The binder covered a mostly helical surface of an HPt domain-containing protein from Flavobacteriales, where hydrophobic side chains lay among polar and charged ones. The target sequence may represent a single domain of that protein.

Target sequence: MEKLYSLDFVREMAGGNEEFVKQLLELFVQTVPESVDLINKHYANNDFDALGKEAHKLKSTISTVQIPSFIDKIKEMEEIGKTGTGLERLPVLMEEFNATIPKAVEQVKEEL

Starting antibody Fv: VH: QVQLQHSGGGLEQPGGSLRISCAASGFTSSVHFTSWVRQAPGKGLQWVSTIFLSSGYTHYADSVRGRFTVSRDTSKNMVYLQMNSLRVEDTALYYCVKWVNFEGFWGQGTLVTVSS VL: DIQMTQSPATLSVSPGETVTLSCRASQSVGDLLAWYRHKAGQAPMILVSGADYRASGAPARFSGSGYGTEFTLTITSLQSEDFAVYYCLQEFGISLTFGQGTKVEVK

Computed backbone of the complex, before any changes:
């Protein structure tokens, strides 16, 4: 399966501290599924402000354990929620989100 | 409402020991890790230590490594900082910062004074 | 270890002015940077997280920007409570690293 995540940034940031890398990966695996659930809930309720706030929190996580294919897309989701403009993009972004992020979580679990 | 309560602190002599603690209430999400941050008189903010609550992993600033120990009691939602071999330069207002994902919640701080 | 360098060290300004504070990281931190306001006798207050996201409860006059190694905090129309010390914080590194602070004081 193609690898959806990159550890290059977190390894550079950790400066060779493998236990710290492990803690960040465990945090990723623990928190990202909750963010997925909340983003889907907010989308279903048309609560786009809350969606944008949750996308912001998730953006920090996937900028650490990077998911290169989705970094720009999570920024777009955050901006749509912040501004209320570009809502027509959300259905496609949500489809890509649900196809990508849960798979990345399962791949990261294999590193633990 | 999220509330952080500090306890402990006070006056101690160089070479002495103190334990300070931080309790949390009102969180609707799990706290993932806790940091201690201090501010000495006239100085900026300085990170002291962090503990990851699930794993118990700890990390310390060089200035306190070997002298301070951070620990947790998950049943009481408590984090402790045991400060041994205290030095005058450890005098500071000590804050606990509780992290939910990447959002930090700061307590009011507790004062530790080390003087002879 | 990542070092955070703030400039200027001190800024003397009048109420109502617009100011920009700078923070430089010794290596890229991506967008993992926060800004705090610290008034004497109070806990530090978060203003911005993720470089450009204004924190809940932070006044609208605060805005952040930057990526990688260079970051700014802009305060439009300075209020009396804004005369304080401002810190940047690298959010995720081996250790939590604060800048040395910028003191904003009344002219």
């Amino acid at each position: 399966m193609e690898k959806l995540y990159s550890l290059d940034f977190v390894r550079e940031m950790a400066g060779g501290n493998e236990e710290f890398v492990k803690q960040l990966l465990e945090l990723f695996v623990q928190t990202v599924p909750e963010s997925v659930d909340l983003i889907n809930k907010h989308y279903a309720n048309n609560d786009f402000d809350a969606l944008g706030k949750e996308a912001h929190k998730l953006k920090s996580t996937i900028s650490t354990v990077q998911i290169p294919s989705f970094i720009d897309k999570i920024k777009e989701m955050e901006e749509i929620g912040k501004t209320g403009t570009g809502l027509e993009r959300l259905p496609v972004l949500m489809e890509e989100f649900n196809a990508t992020i849960p798979k990345a979580v399962e791949q990261v679990k294999e590193e633990l | 409402q999220v509330q952080l309560q500090h306890s402990g602190g006070g006056l101690e002599q160089p070479g002495g020991s103190l334990r300070i603690s931080c309790a949390a209430s009102g969180f609707t999400s799990s706290v993932h890790f806790t940091s201690w941050v201090r501010q000495a008189p006239g100085k900026g903010l300085q990170w002291v230590s962090t503990i990851f609550l699930s794993s118990g992993y700890t990390h310390y600033a060089d200035s306190v490594r070997g002298r301070f120990t951070v620990s947790r009691d998950t049943s009481k939602n408590m984090v402790y900082l045991q400060m041994n071999s205290l030095r005058v330069e450890d005098t500071a207002l000590y804050y606990c910062v509780k992290w939910v994902n990447f959002e930090g919640f700061w307590g009011q701080g507790t004062l530790v004074t080390v003087s002879s | 270890d990542i070092q955070m360098t703030q400039s200027p060290a001190t800024l003397s300004v009048s109420p109502g002015e617009t100011v920009t504070l700078s923070c430089r990281a010794s290596q890229s931190v991506g967008d993992l940077l926060a800004w705090y306001r610290h008034k004497a006798g109070q806990a530090p207050m978060i203003l911005v997280s993720g470089a450009d996201y204004r924190a809940s409860g932070a006044p609208a006059r605060f805005s952040g920007s930057g990526y990688g190694t260079e970051f700014t905090l802009t305060i439009t129309s300075l209020q009396s409570e804004d005369f304080a010390v401002y810190y940047c914080l690298q959010e995720f590194g081996i250790s939590l690293t604060f800048g040395q602070g910028t003191k904003v004081e009344v002219k």

All structures were models, and effects on binding were predicted from them rather than measured. Residues are numbered sequentially along each chain, not by an antibody convention. Each step mutated the parent, the best design so far, which stayed in place unless a variant improved on it.

## Step 1: Two phenylalanines

Heavy-chain Phe52→Ile + light-chain Phe92→Tyr replaced rings that lay against target Phe20 and Gln23, and target Met13 and Leu24, respectively. The variant was predicted to bind far less strongly than the parent. No reliable complex emerged. Losing one ring or adding a hydroxyl to the other may have disturbed hydrophobic packing.

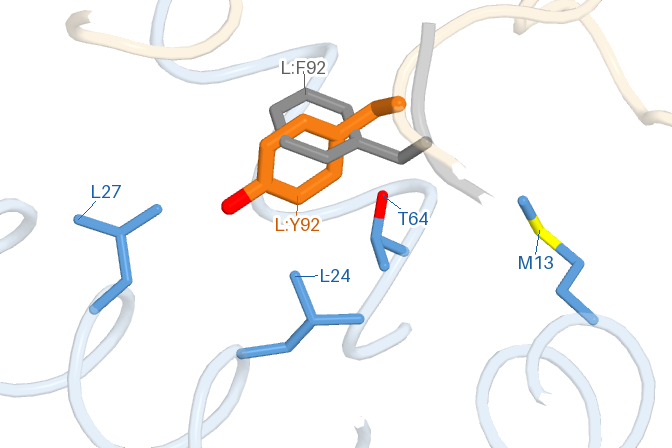
Light-chain Phe92→Tyr is shown near target Met13, Leu24, Leu27 and Thr64, with the old side chain gray, the new one orange and target residues blue. Each close-up shows one of several predicted models, with close polar atoms joined by dashes; some don't hold up in repeat predictions, and the text doesn't count them.

## Step 2: Asparagine and glycine

In heavy-chain Asn101→Gly + light-chain Gly30→Asn, the original residues grazed target Thr31 and Phe9, respectively. The variant was expected to gain affinity and became the parent. Gly101 made no stable contact, while Asn30 packed against Phe9, perhaps offsetting the lost salt bridge between light-chain Asp52 and target Lys59. Neither mutation was tested alone.

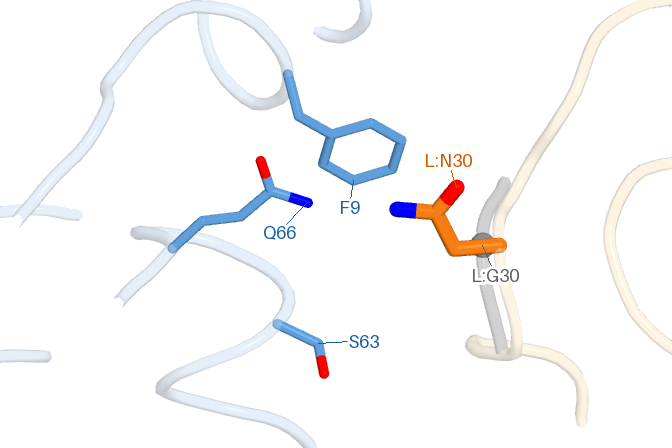
Light-chain Gly30→Asn is shown with target Phe9, Ser63 and Gln66.

## Step 3: Larger rings

Heavy-chain His32→Tyr + light-chain Tyr53→Trp enlarged residues resting on target Leu27 and Thr31, and target His56 and Glu78, respectively. As a result, predicted affinity was lost. Tyr32 kept the histidine's contacts, and Trp53 additionally reached target Gly52, Lys53 and Lys82. However, the parent's salt bridge from light-chain Asp52 to target Lys75 disappeared, possibly displaced by the bulky indole.

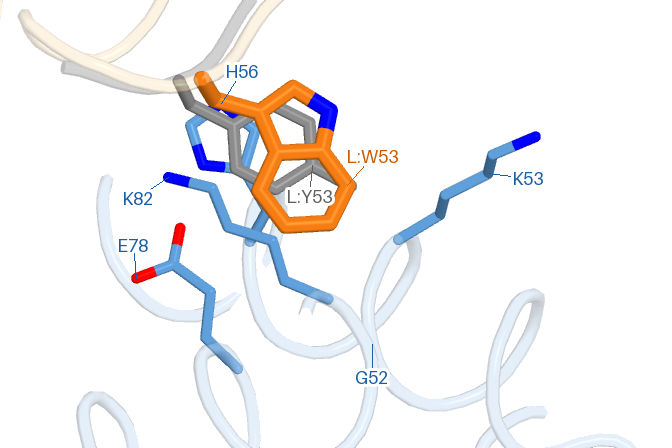
Light-chain Tyr53→Trp is shown with target Lys53, His56, Glu78 and Lys82.

## Step 4: One methylene group

Light-chain Val29→Ile lengthened a side chain that brushed target Phe9 and Met13. The models suggested binding about as avid as before, and the parent was retained. Ile29 only skimmed Phe9, so the extra carbon apparently found nothing to fill.

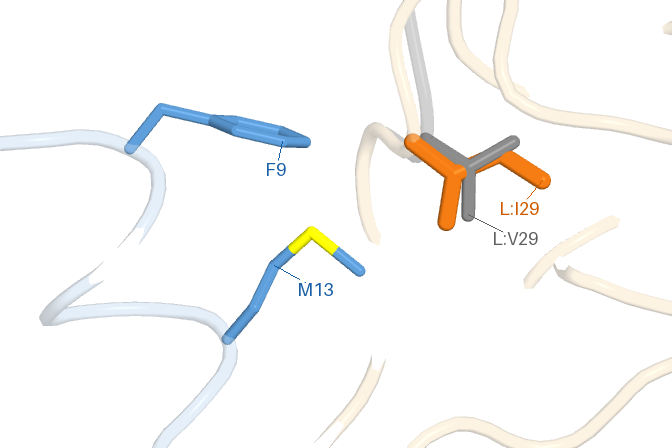
Light-chain Val29→Ile is shown with target Phe9 and Met13.

## Step 5: Heavy-chain aromatics

Heavy-chain Tyr57→His + Phe102→Met altered two contacts. Tyr57 hydrogen-bonded to target Asn17 and leaned on Glu19, Phe20 and Gln23, while Phe102 covered target Ser60. The variant behaved computationally as a severely compromised binder. It could not be placed with confidence, perhaps because the smaller histidine or flexible methionine failed to replace a broad ring.

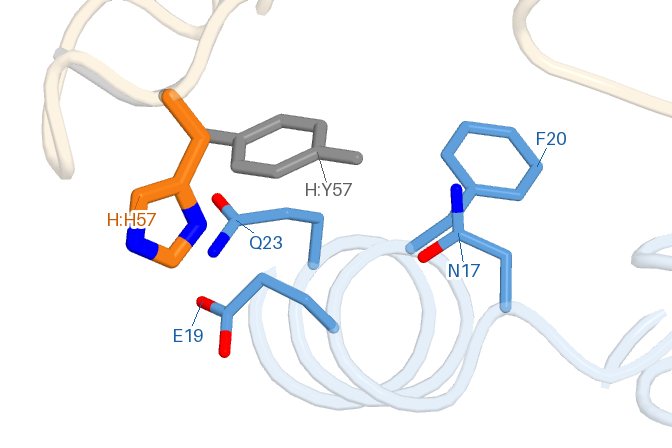
Heavy-chain Tyr57→His, laid onto the parent's pose, is shown with target Asn17, Glu19, Phe20 and Gln23.

## Step 6: Two leucines

Light-chain Gly93→Leu + Ile94→Leu changed a glycine just touching target Phe20 and an isoleucine packed against target Asn17 and Phe20. In the models, the variant seemed to bind about as strongly as the parent, and was set aside. Leu93 met target Phe20 and Leu24, and light-chain Asp31 gained a hydrogen bond to target Ser63, but Leu94 lost Asn17. These changes may have cancelled out.

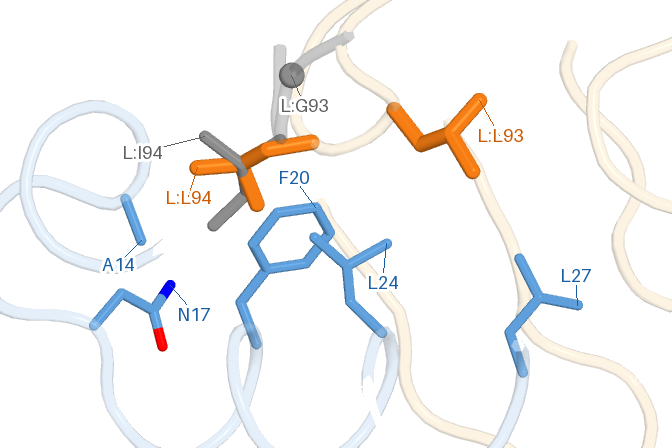
Light-chain Gly93→Leu + Ile94→Leu is shown with target Asn17, Phe20 and Leu24.

## Step 7: Light-chain positions 50 and 94

Light-chain Gly50→Ala + Ile94→Tyr replaced a glycine bordering target His56 and Lys59, and the isoleucine on target Asn17 and Phe20. The variant was predicted to lose affinity. Ala50 grazed target His56 and Ser60, Tyr94 hydrogen-bonded to Asn17 while retaining Phe20, and light-chain Val29 gained packing on target Met13. Yet light-chain Asp31 and Asp52 lost their salt bridges to target Lys59 and Lys75, which probably outweighed the gains.

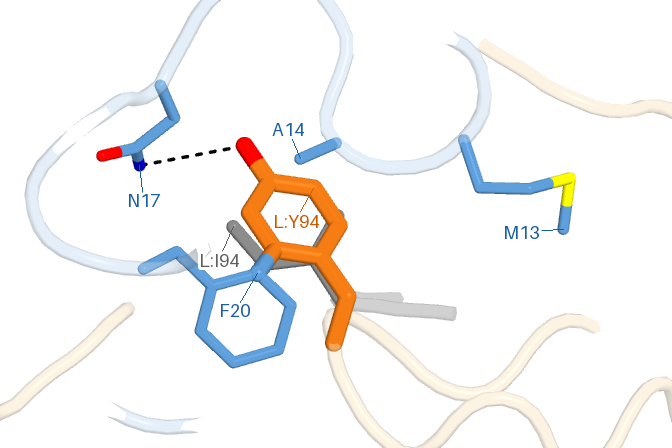
Light-chain Ile94→Tyr is shown with target Met13, Ala14, Asn17 and Phe20.

## Step 8: Position 52 in both chains

Heavy-chain Phe52→Gln + His59→Thr + light-chain Asp52→Tyr changed, in order, the ring on target Phe20 and Gln23, a marginal contact with target Asn17, and the aspartate that paired with target Lys75 near Glu78. Computed affinity fell sharply. No dependable pose was found. Removing the ring or the salt bridge could have been responsible, despite relieving possible repulsion from Glu78.

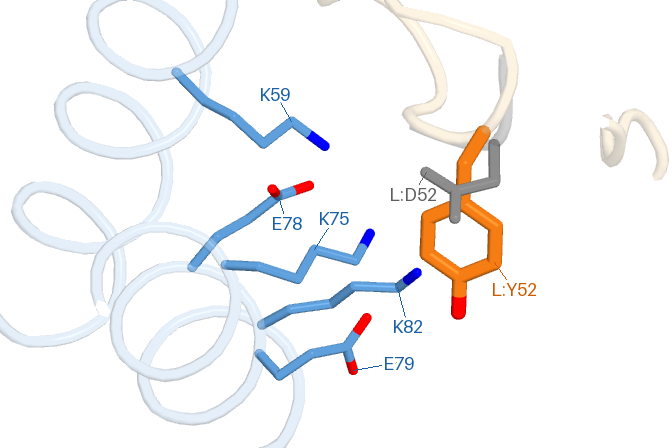
Light-chain Asp52→Tyr, laid onto the parent's pose, is shown with target Lys59, Lys75 and Glu78.

## Step 9: Across two heavy-chain loops

Heavy-chain His32→Gln + Phe52→Tyr + Ser54→Leu involved the histidine on target Leu27 and Thr31, the phenylalanine on Phe20 and Gln23, and a serine grazing Gln30. The models indicated much less avid binding and gave no credible complex. Every replacement of Phe52 had accompanied a large predicted loss, suggesting a close fit there, although other mutations were always present.

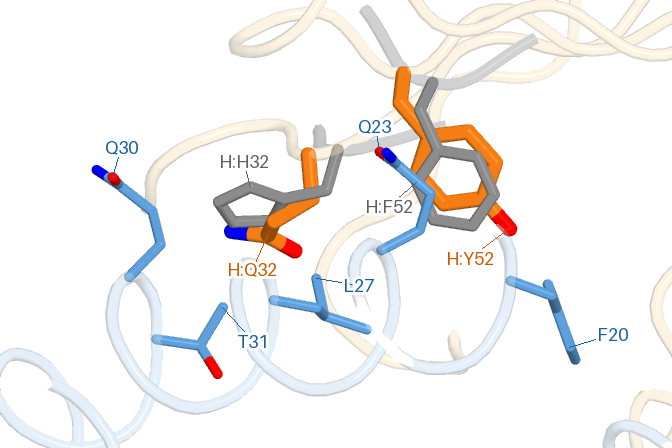
Heavy-chain His32→Gln + Phe52→Tyr is shown with target Phe20, Gln23, Leu27 and Thr31.

## Step 10: Two serines and a ring

In heavy-chain Ser30→Ala + Phe102→Gln + light-chain Ser28→Asp, Ser30 had no stable contact, Phe102 covered target Ser60, and Ser28 brushed target Phe9 and Met13. The variant was modelled as a far poorer binder. Gln102 still reached Ser60, but neither Ala30 nor Asp28 engaged the target. Light-chain Ile2, Leu32 and Asp52 lost their respective contacts with target Met13, Phe9 and Lys75. A charge beside the hydrophobic patch, or the missing ring, may have unseated the light chain.

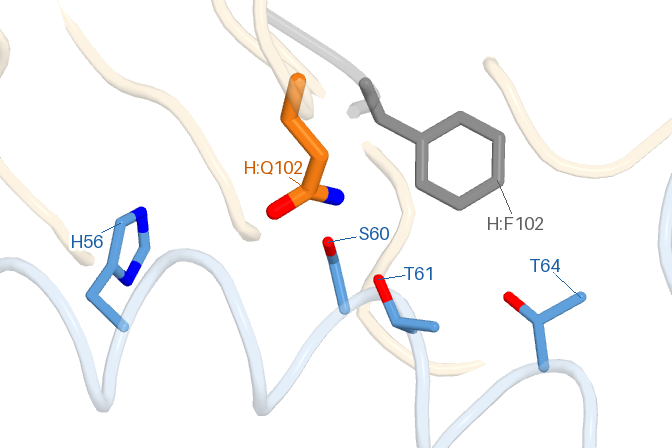
Heavy-chain Phe102→Gln is shown with target His56, Ser60, Thr61 and Thr64.

## Step 11: Two glycines

Light-chain Gly50→Asp + Gly93→Ala added side chains where glycines skirted target His56 and Lys59, and target Phe20, respectively. The variant seemed, by prediction, to bind far less strongly, and its placement was uncertain. Since position 93 had accommodated leucine, crowding or a buried charge at position 50 was the likelier cause.

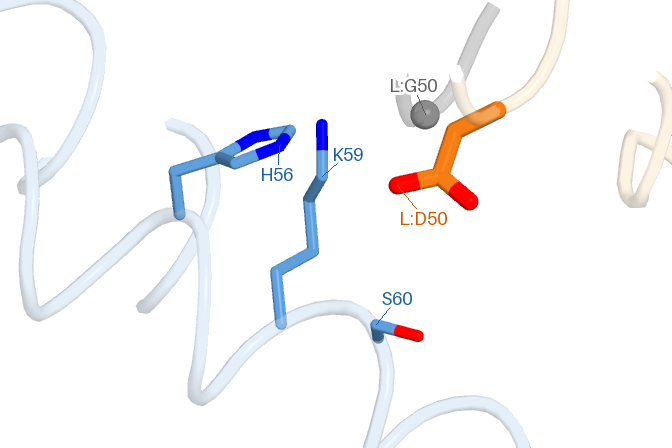
Light-chain Gly50→Asp is shown with target His56, Lys59 and Ser60.

## Step 12: Tryptophan alone

Light-chain Tyr53→Trp by itself replaced the ring on target His56 and Glu78. The variant was expected to lose affinity. Trp53 added target Lys53 and Lys82 to those contacts, but the salt bridge from light-chain Asp52 to target Lys75 vanished again. Tryptophan thus sufficed for a predicted loss like that of step 3, plausibly by disturbing its neighbor.

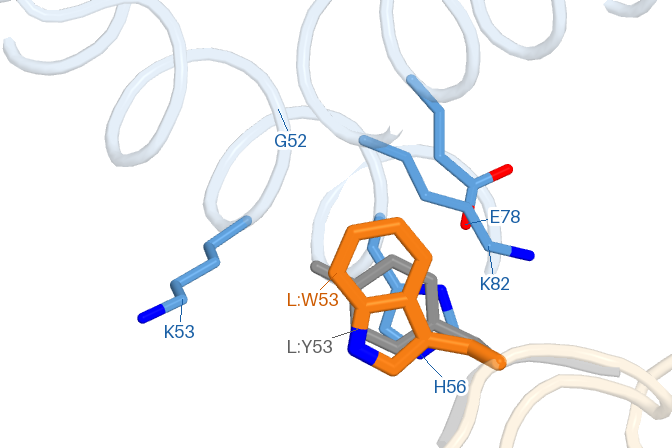
Light-chain Tyr53→Trp is shown with target Lys53, His56, Glu78 and Lys82.

## Step 13: Three loops

Heavy-chain His32→Tyr + light-chain Ala55→Glu + Gly93→Leu changed the histidine on target Leu27 and Thr31, an alanine without lasting contacts, and the glycine beside target Phe20. Predicted affinity was gained, and this variant became the parent. Tyr32 preserved the packing, Glu55 hydrogen-bonded to target His56, and Leu93 settled against target Met13. Together they apparently outweighed the lost salt bridge from light-chain Asp31 to target Lys59, though their individual shares were unresolved.

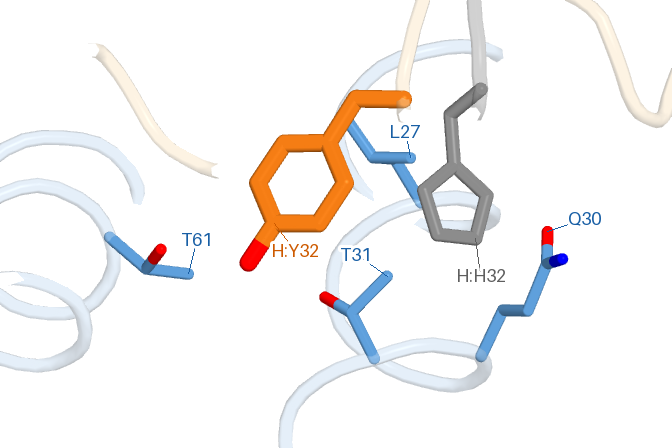
Heavy-chain His32→Tyr is shown with target Leu27, Gln30, Thr31 and Thr61.

## Step 14: Changes in polarity

Light-chain Asp31→Ile + Tyr53→Phe + Leu93→Gln altered an aspartate grazing target Lys59 and Ser63, the tyrosine on His56, Glu78 and Lys82, and the leucine on Met13. Much less avid binding was predicted, with no trustworthy pose. Two mutations removed polar groups beside charged residues and the third put an amide beside methionine, so any might have been mismatched.

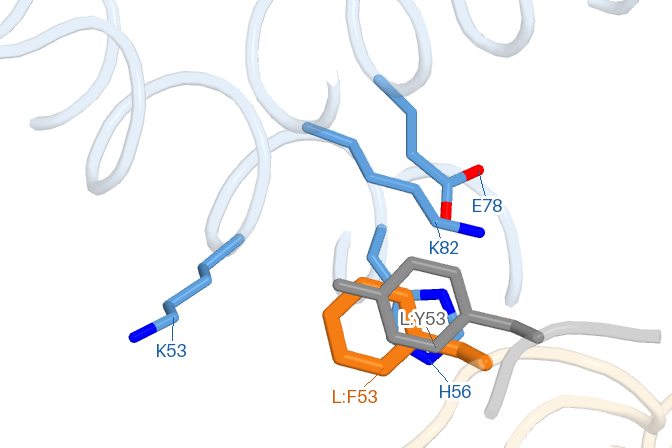
Light-chain Tyr53→Phe is shown with target Lys53, His56, Glu78 and Lys82.

## Step 15: Two tyrosines and a glutamine

Heavy-chain Tyr57→Arg + light-chain Gln27→Leu + Tyr53→Phe replaced the ring on target Glu19, Phe20 and Gln23, a glutamine brushing Glu12 and Met13, and the ring on His56, Glu78 and Lys82. The variant behaved in the models as a badly compromised binder, without a settled orientation. It shared the loss of Tyr57 with step 5 and of the Tyr53 hydroxyl with step 14, leaving both under suspicion.

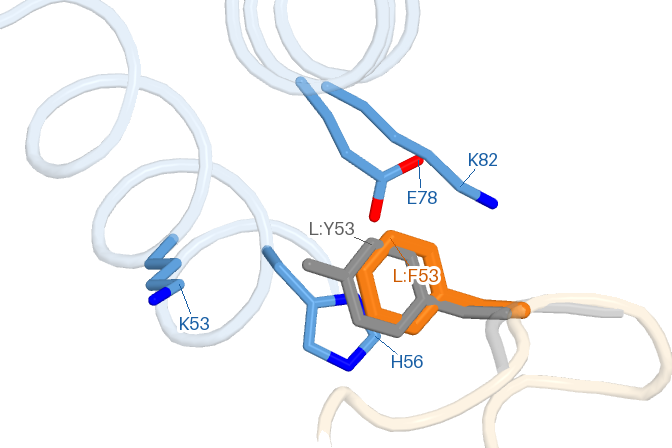
Light-chain Tyr53→Phe, laid onto the parent's pose, is shown with target His56, Glu78 and Lys82.

## Step 16: Leucine to glutamate

Heavy-chain Leu53→Glu replaced a residue with no persistent target contact. The variant was predicted to bind more strongly and became the parent. Glu53 made no stable contact either, so direct interactions did not explain the gain.

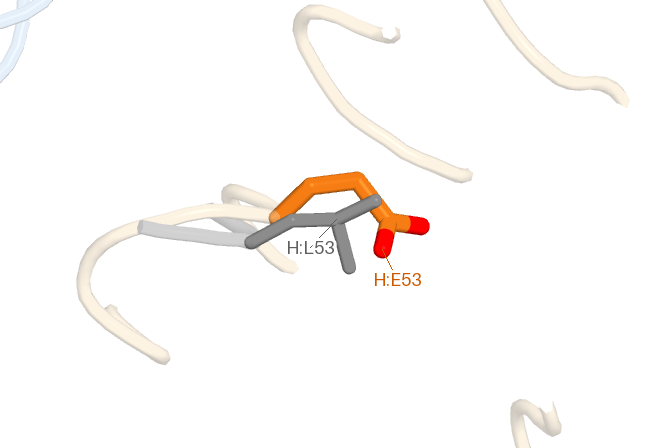
Heavy-chain Leu53→Glu is shown, with no target residue close enough to draw.

## What the predictions favor

The step 16 variant was the best overall, with a confidently modelled interface and far better predicted binding than the starting antibody. It carried heavy-chain His32→Tyr + Leu53→Glu + Asn101→Gly and light-chain Gly30→Asn + Ala55→Glu + Gly93→Leu.

Final sequence: VH: QVQLQHSGGGLEQPGGSLRISCAASGFTSSVYFTSWVRQAPGKGLQWVSTIFESSGYTHYADSVRGRFTVSRDTSKNMVYLQMNSLRVEDTALYYCVKWVGFEGFWGQGTLVTVSS VL: DIQMTQSPATLSVSPGETVTLSCRASQSVNDLLAWYRHKAGQAPMILVSGADYRESGAPARFSGSGYGTEFTLTITSLQSEDFAVYYCLQEFLISLTFGQGTKVEVK

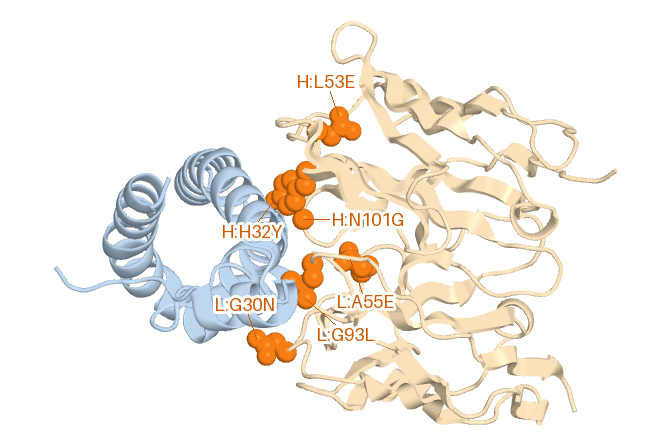
The whole final complex is shown with the target pale blue, the binder pale orange and side chains differing from the start as orange spheres.

The predictions favored aromatic rings against the target's helices: heavy-chain Phe52 and Tyr57 on Phe20 and Gln23, heavy-chain Tyr32 and light-chain Phe92 on Leu27, and heavy-chain Phe102 on His56, Lys59 and Ser60. Target Met13 and Phe9 suited mainly aliphatic partners, including light-chain Val29, Leu93 and Leu32, with light-chain Asn30 also against Phe9.

Polar partners completed the interface. Heavy-chain Ser29, Ser54 and Ser55 hydrogen-bonded to target Lys57, Gln30 and Gln23, respectively. Light-chain Ser49 and Glu55 hydrogen-bonded to target His56, and light-chain Asp52 paired with target Lys75.

The clearest mutation to avoid was tryptophan at light-chain 53, where the predictions preferred tyrosine. On evidence from combined mutations only, they also discouraged replacing heavy-chain Phe52, Tyr57 or Phe102, enlarging light-chain Gly50, or sacrificing the salt bridge to target Lys75 for extra contacts elsewhere.